The target is an addiction module toxin of the RelE/StbE family, from Methanococcus.

Target sequence: MSDMKLAIRDKRVQKKLQKIFKKDKVHGDAIDSALDKILEYPNRGIPMTGELAGFRHLHVYDSFVILYFVDEVNNVIYIDNYGHHDEMYSWNDKMKKSKK

Starting nanobody, numbered sequentially along the chain: QLQLVETGGGLVKPGGSLRLSCVVSGFTIYRYIMAWVRQAPGKELEWVSSIKVLLNLPYYEDSVKGRFTISTDNAKNTLYLQMSSLKPEDTAVYYCARSTDVDSVGGVDHWGQGTQVTVSS

Folding the sequences together gives this model.
Amino acid sequence: MSDMKLAIRDKRVQKKLQKIFKKDKVHGDAIDSALDKILEYPNRGIPMTGELAGFRHLHVYDSFVILYFVDEVNNVIYIDNYGHHDEMYSWNDKMKKSKK
Amino acid sequence: QLQLVETGGGLVKPGGSLRLSCVVSGFTIYRYIMAWVRQAPGKELEWVSSIKVLLNLPYYEDSVKGRFTISTDNAKNTLYLQMSSLKPEDTAVYYCARSTDVDSVGGVDHWGQGTQVTVSS
């Protein structure tokens, strides 16, 4: 619990979030609140299935979601994507292709 | 116990450079907004720069944009302010801070003890 760290390992995700925080304070504040919730209880998000098995997602603002992975061995929570809920199908499909 | 310890201040000529460091203990900077705030002689506290550490997203007060760079070394739990093209009006005590917002003094909830920067001929 309490010693978990947040990290972003994909520069594209980092830049996407930076743009939101620079241009939309309300949306940025919602993301911050969601990050606090993930740190408070890492298993709060809904488990993913299929090619994204092992990841979780948490709803944030309107129809947006955070995709994240809890690495309990290293005590790190990776924020691995952010986007509209409808994009989750695309995220799963990209993972499927990379495994083939 | 939370500690923020600034180093790197000193006397420098106009046009010169300094790098301030702030070693943080008692919490991990990665989830927080970290900031530099300064106070010139006889003046009020002035927010200088902040960074949302997780996002590596910096913010700067207009008068320091292009001259100052805020950064972190997350492995060392350390905040930096690289100052270049220094001017006499940059003379101040510089404080490392943890904040609840990105661009004000009012959001600061933890302070370091400060380090003096003097820019003079």
């Amino acid at each position: 619990m309490s010693d978990m760290k947040l990290a972003i390992r994909d520069k594209r995700v980092q830049k996407k979030l930076q743009k939101i925080f620079k241009k939309d304070k309300v949306h940025g504040d919602a993301i911050d609140s969601a990050l606090d919730k993930i740190l408070e209880y890492p298993n709060r998000g809904i488990p993913m299935t299929g090619e994204l098995a092992g990841f979780r997602h948490l709803h944030v603002y309107d129809s947006f979601v955070i995709l994240y992975f809890v690495d309990e061995v290293n005590n790190v929570i990776y924020i691995d994507n952010y986007g509209h809920h409808d994009e989750m199908y695309s995220w799963n499909d990209k993972m499927k292709k990379s495994k083939k | 116990q939370l500690q923020l310890v600034e180093t790197g201040g000193g006397l420098v000529k106009p046009g010169g450079s300094l790098r301030l460091s702030c070693v943080v203990s008692g919490f991990t900077i990665y989830r927080y907004i970290m900031a530099w705030v300064r106070q010139a002689p006889g003046k009020e506290l002035e927010w200088v720069s902040s960074i949302k550490v997780l996002l590596n997203l910096p913010y700067y007060e207009d008068s320091v944009k292009g001259r100052f760079t805020i950064s972190t070394d997350n492995a060392k739990n350390t905040l930096y302010l690289q100052m270049s093209s220094l001017k006499p009006e940059d003379t101040a005590v510089y404080y490392c801070a943890r904040s609840t917002d990105v661009d004000s003094v009012g959001g600061v909830d933890h302070w370091g003890q400060g380090t003096q920067v003097t820019v003079s001929s």

All structures and binding effects here come from computation, and none has been measured.

The first candidate, the binder with R31H+L57Q, should bind the target far less avidly than the starting design. In the starting binder, R31 of CDR1 rests against target L39, while L57 of CDR2 lies across the target's helical residues Q18 and K22. With both replaced, no reliable binding arrangement emerges. Each mutation alters a packing side chain, so the damage cannot be assigned to either alone. The starting design remains the incumbent, the best design so far and the parent of the next candidate.

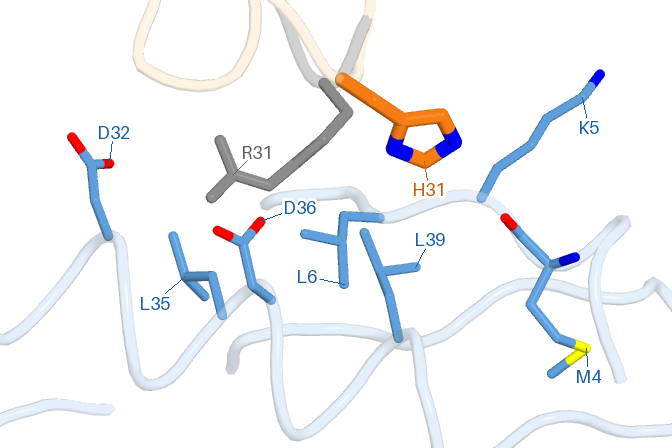
R31H is overlaid on the earlier pose, with the old side chain gray, the new one orange, and target residues including L6, L35 and L39 blue. Each close-up shows one of several predicted models, with close polar atoms joined by dashes; the description keeps to bonds found in a majority of the models.

The L55I mutation seems to help predicted binding. Leucine at this CDR2 position touches target L17 and F21 and makes a backbone hydrogen bond to target Q18. Isoleucine keeps all of this and also packs against Q18. The two are similarly hydrophobic, so the benefit probably comes from shape, with a branch closer to the backbone fitting this helix more snugly. The L55I binder becomes the incumbent.

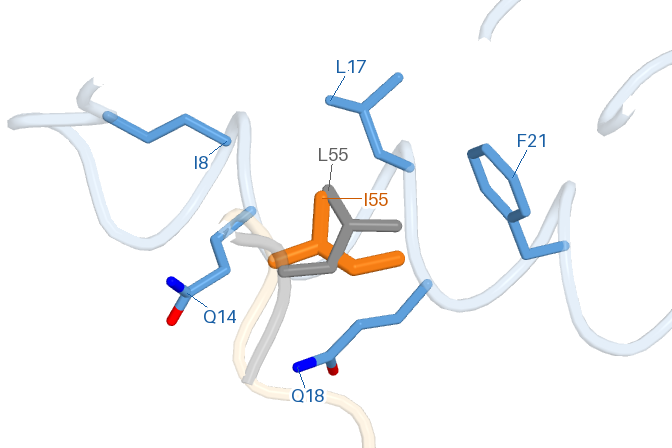
L55I is shown with target L17, Q18 and F21.

Candidate T28Q+L57N gives a large loss of predicted affinity. The incumbent's T28, in CDR1, contacts target K5, and its L57 contacts target Q18 and K22, but the mutant cannot be placed on the target with confidence. Asparagine is near leucine in size but polar, and may be a poor partner for the carbon stretches of those glutamine and lysine side chains. T28Q could also contribute, and neither mutation is kept.

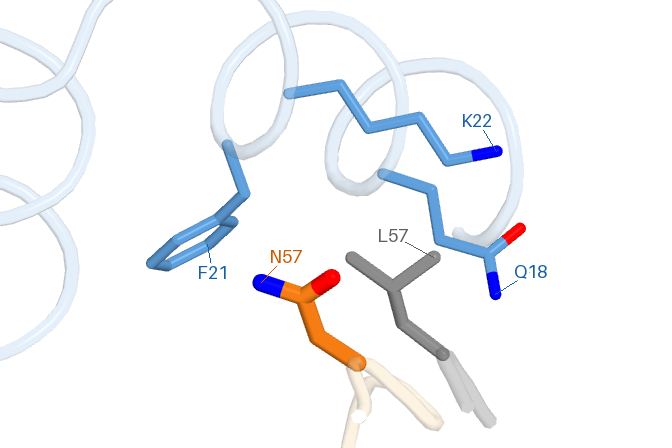
L57N is shown beside target Q18, F21 and K22.

When L57H is modeled, the complex is strongly destabilized. Leucine's packing against target Q18 and K22 gives way to an uncertain pose, and here position 57 alone is responsible. A flat, polar ring apparently cannot stand in for a branched aliphatic group on this helix. The incumbent keeps L57.

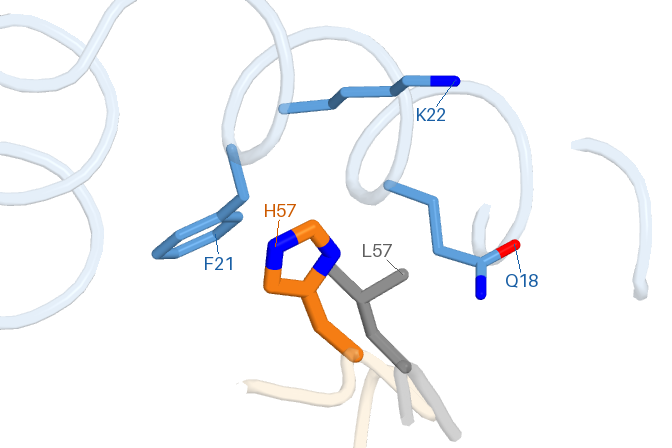
L57H is shown beside target Q18, F21 and K22.

As a result of I55N, much of the predicted affinity is lost. Isoleucine nestles among target L17, Q18 and F21, whereas the asparagine mutant finds no convincing fit. An amide pressed against leucine and phenylalanine would give up its hydrogen bonds to water for little in return, which is a likely reason. The incumbent keeps I55.

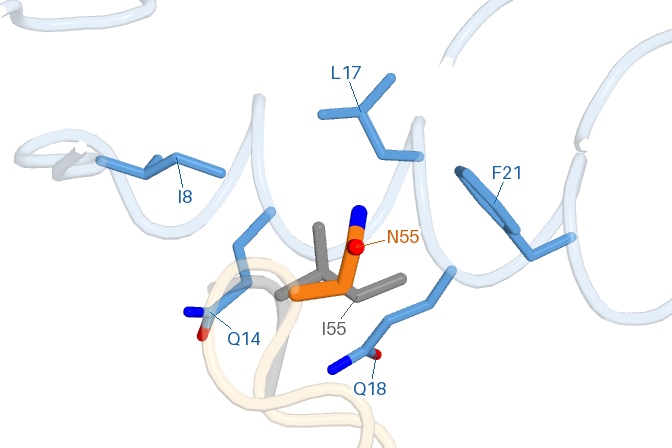
I55N is overlaid on the earlier pose, near target L17, Q18 and F21.

The binder with R31I should bind less avidly than the incumbent. Arginine packs against target L39, and isoleucine retains that contact while adding one with target L6. The contacts therefore do not explain the loss, a reminder that touching more of the target need not improve a design. The mutation is dropped.

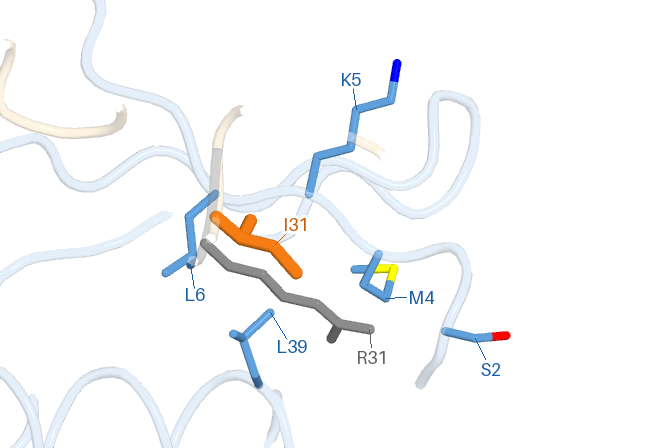
R31I is shown with target M4, K5, L6 and L39.

The T28S+I55V pair seems to make little difference to predicted binding. Serine loses threonine's steady contact with target K5. Valine preserves isoleucine's packing against target L17, Q18 and F21, along with the backbone hydrogen bond to Q18. Unless the two effects cancel, a smaller beta-branched hydrophobe suffices at 55 and the threonine contact is worth little. The incumbent stays.

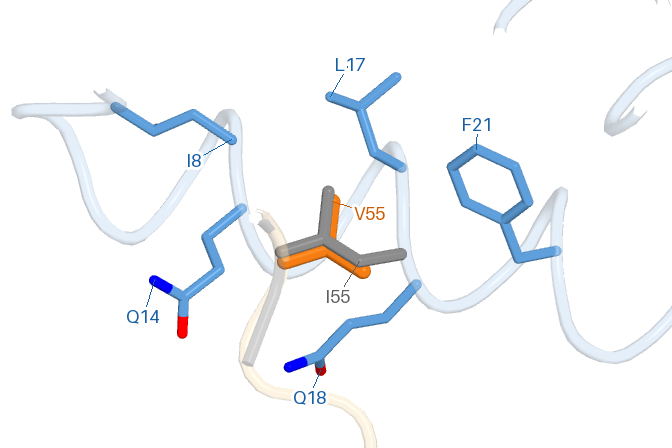
I55V is shown with target L17, Q18 and F21.

Candidate T28L+L57I comes out roughly level with the incumbent in predicted affinity. Leucine at 28 does not hold the contact with target K5. Isoleucine at 57 keeps target Q18, leaves K22, and reaches I8, L17 and F21 as the binder shifts its seat. Binder I55 gains target L6 and L35, and binder P58 gains a backbone hydrogen bond to target Q18. In exchange, binder R31 leaves target L39, and binder L54 leaves target A7 and I8. Gains and losses appear to balance, and the incumbent is retained.

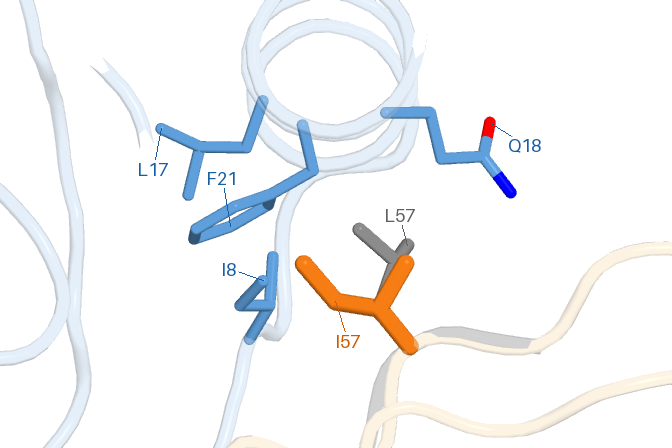
L57I is shown with target I8, L17, Q18 and F21, with the old binder overlaid on the new pose.

Modeling I55T leaves the complex much less stable. Where isoleucine sits against target L17, Q18 and F21, threonine yields no dependable pose. Compare valine, which is tolerated here alongside T28S: threonine has almost the same shape, with a hydroxyl in place of a methyl. This points to polarity as the problem, in agreement with I55N. Isoleucine stays.

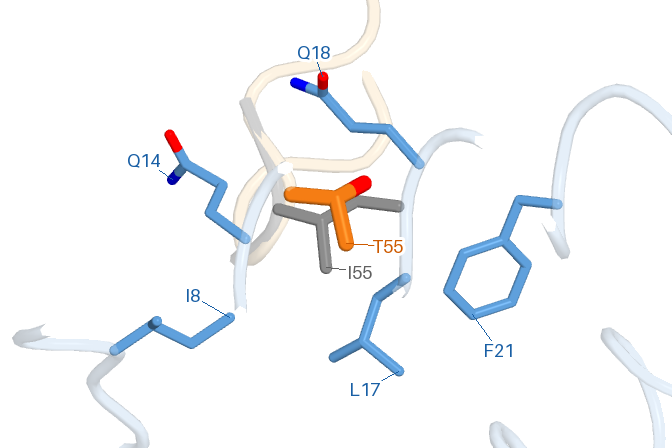
I55T is shown with target L17, Q18 and F21.

As a result of R31N, predicted affinity is gained. Asparagine keeps arginine's contact with target L39 and adds hydrogen bonds to the backbone of target M4 and L6, where a loop runs into a strand. Its short amide can both donate and accept hydrogen bonds, which plausibly suits exposed main chain in a way isoleucine cannot. R31N joins L55I in the incumbent.

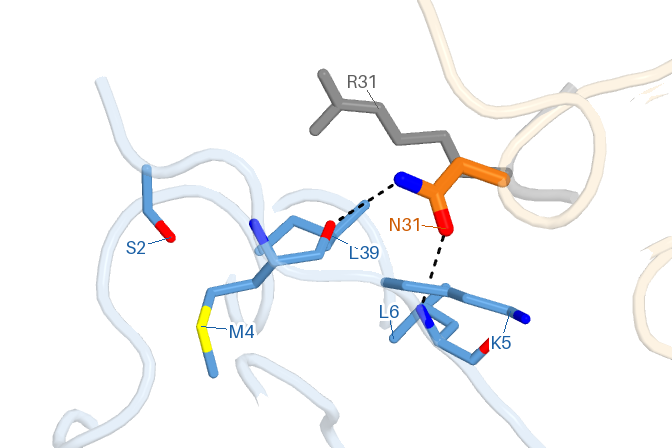
R31N is shown with target M4, K5, L6 and L39.

The binder with T28F+K52R should bind more avidly than the incumbent. Phenylalanine at 28 keeps the contact with target K5 and extends to target M4. In CDR2, arginine at 52 does what lysine does, lying against target F21 and forming a salt bridge with target D32. The ring may bury more surface, and the guanidinium may pair better with the carboxylate, but neither mutation is tested alone. Both enter the incumbent.

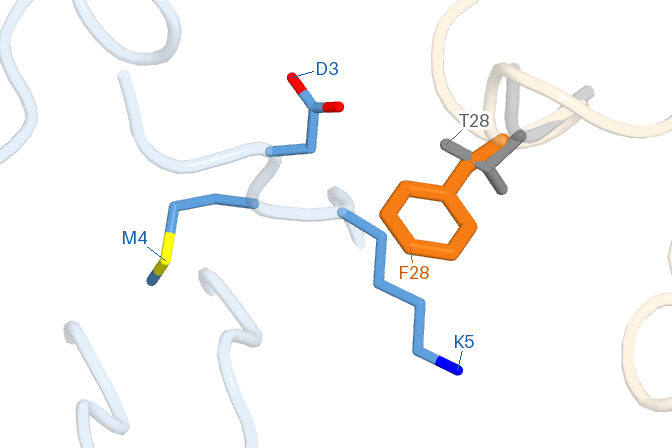
T28F is shown beside target D3, M4 and K5.

The L57V mutation seems to hurt predicted binding badly. Valine still touches target Q18 and K22 and adds F21, while binder R52 gains packing against target D32. However, binder I55 stops packing against target Q18, and binder N56 loses its backbone hydrogen bond to that residue. The shorter side chain may reach the helix only by disturbing the loop's hold on Q18, suggesting that position 57 needs length as well as hydrophobicity. Leucine is retained.

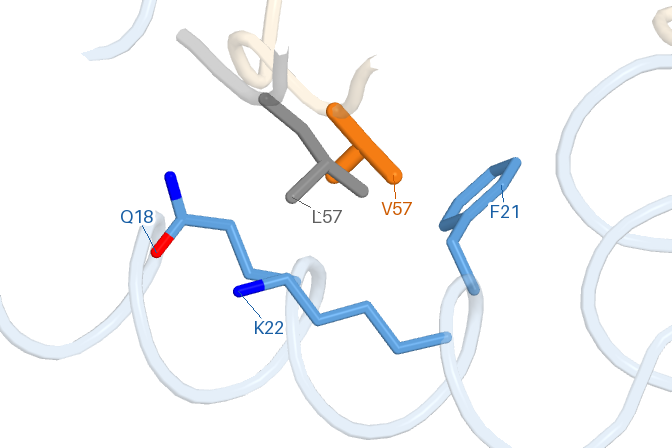
L57V is shown beside target Q18, F21 and K22.

Candidate L54G+Y59D shows a steep fall in predicted affinity. In the incumbent's CDR2, L54 covers target L6, A7 and I8, while Y59 only grazes target F21. The mutant has no well-defined placement. Glycine removes a hydrophobic side chain and loosens the loop, and aspartate puts a charge near an aromatic ring. Either could do harm, and both are discarded.

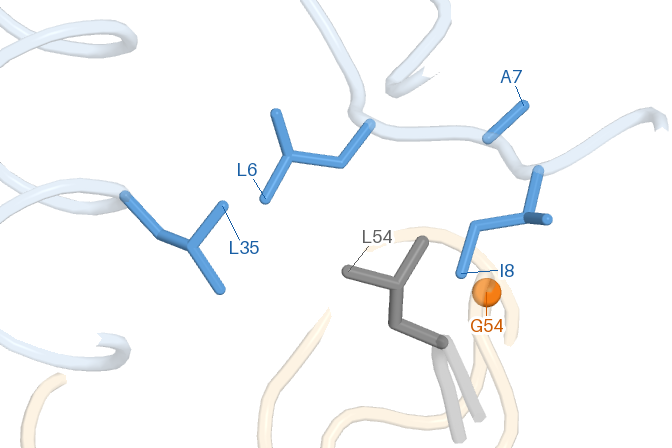
L54G is shown with target L6, A7, I8 and L35.

When N31Y+R52Y is modeled, the complex is severely destabilized. Binder N31 hydrogen bonds to the backbone of target M4 and L6 and touches L6 and L39, while binder R52 engages target F21 and D32. With tyrosine at both positions, no credible pose remains. Tyrosine is probably too bulky to copy the amide's bonds, and it lacks the charge for a salt bridge, though the two effects cannot be separated. The incumbent is unchanged.

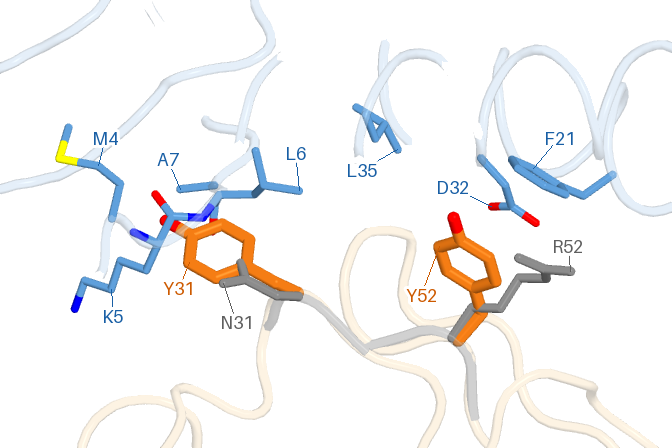
N31Y+R52Y is overlaid on the earlier pose, with target residues including M4, L6, F21 and D32.

As a result of L54F, predicted affinity is lost. Leucine contacts target L6, A7 and I8, whereas phenylalanine keeps L6 and I8 but trades A7 for L35. The larger, rigid ring may lie less neatly along the strand, even though it is hydrophobic. The incumbent keeps L54.

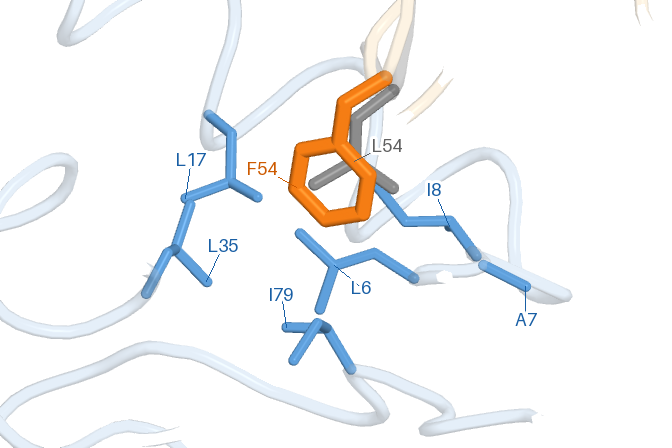
L54F is shown with target L6, A7, I8 and L35.

The binder with F28L+Y30V should bind more avidly than the incumbent. Leucine at 28 holds target K5 but gives up M4. Binder Y30, also in CDR1, packs against target K5 and L6, which valine merely brushes. Reduced contact does not account for the gain. Smaller side chains might let CDR1 settle more comfortably, but that is conjecture, and neither mutation can be credited alone. Both are carried forward.

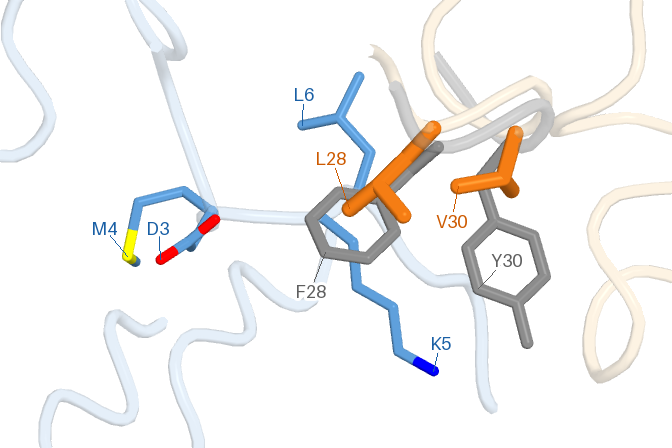
F28L+Y30V is shown beside target D3, M4, K5 and L6.

The N31V mutation seems to do great harm to predicted binding. Valine preserves the packing against target L6 and L39, but its side chain cannot hydrogen bond to the backbone of target M4 and L6. This supports the inference that those bonds are what make asparagine valuable, and it agrees with the poor showing of isoleucine here. The incumbent keeps N31.

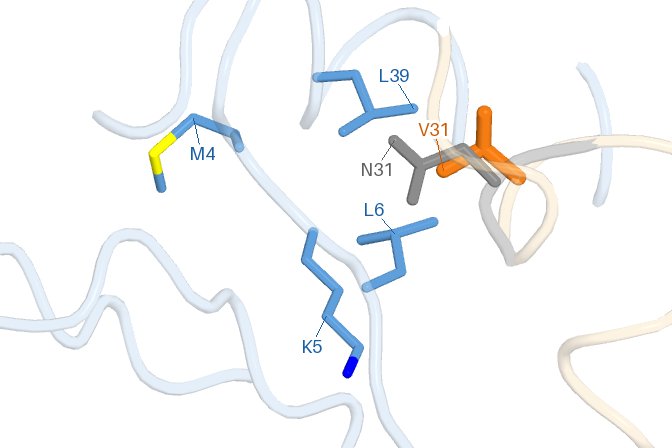
N31V is shown with target M4, K5, L6 and L39.

The best design of the series carries T28L+Y30V+R31N+K52R+L55I relative to the start. It is predicted to bind far better than the starting nanobody, and its interface is modeled with confidence.

Its sequence is: QLQLVETGGGLVKPGGSLRLSCVVSGFLIVNYIMAWVRQAPGKELEWVSSIRVLINLPYYEDSVKGRFTISTDNAKNTLYLQMSSLKPEDTAVYYCARSTDVDSVGGVDHWGQGTQVTVSS

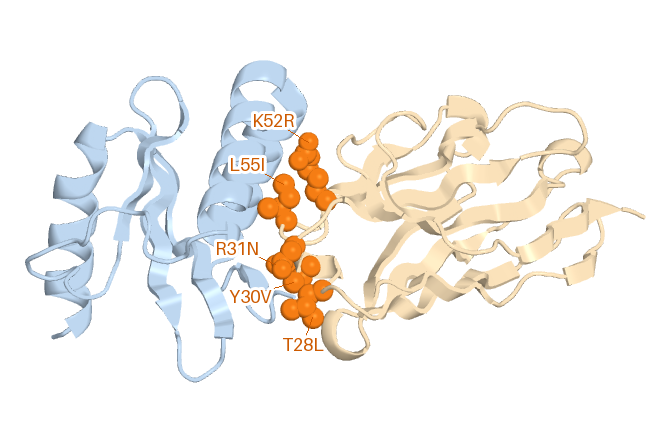
The whole final complex shows the target in pale blue and the binder in pale orange, with side chains that differ from the start as orange spheres.

Against this target, the predictions favor an aliphatic patch on CDR2, supported by specific polar contacts. Binder position 54 does best with leucine against target L6, A7 and I8. Position 55 prefers isoleucine against target L17, Q18 and F21, with valine apparently tolerated. Position 57 suits leucine across target Q18 and K22, while isoleucine, tried with T28L, holds level in a shifted pose. Binder residues 55 and 56 should keep their backbone hydrogen bonds to target Q18. Position 52 favors a long, positive side chain that spans target F21 and D32. In CDR1, position 31 favors asparagine bonded to the backbone of target M4 and L6, and leucine and valine together do better at 28 and 30 than the aromatic pair.

The predictions disfavor polar side chains at binder positions 55 and 57, the shorter valine at 57, phenylalanine at 54, and beta-branched hydrophobes at 31. Removing the side chain at 54 or the charge at 52 also looks risky, although each is seen only alongside another mutation.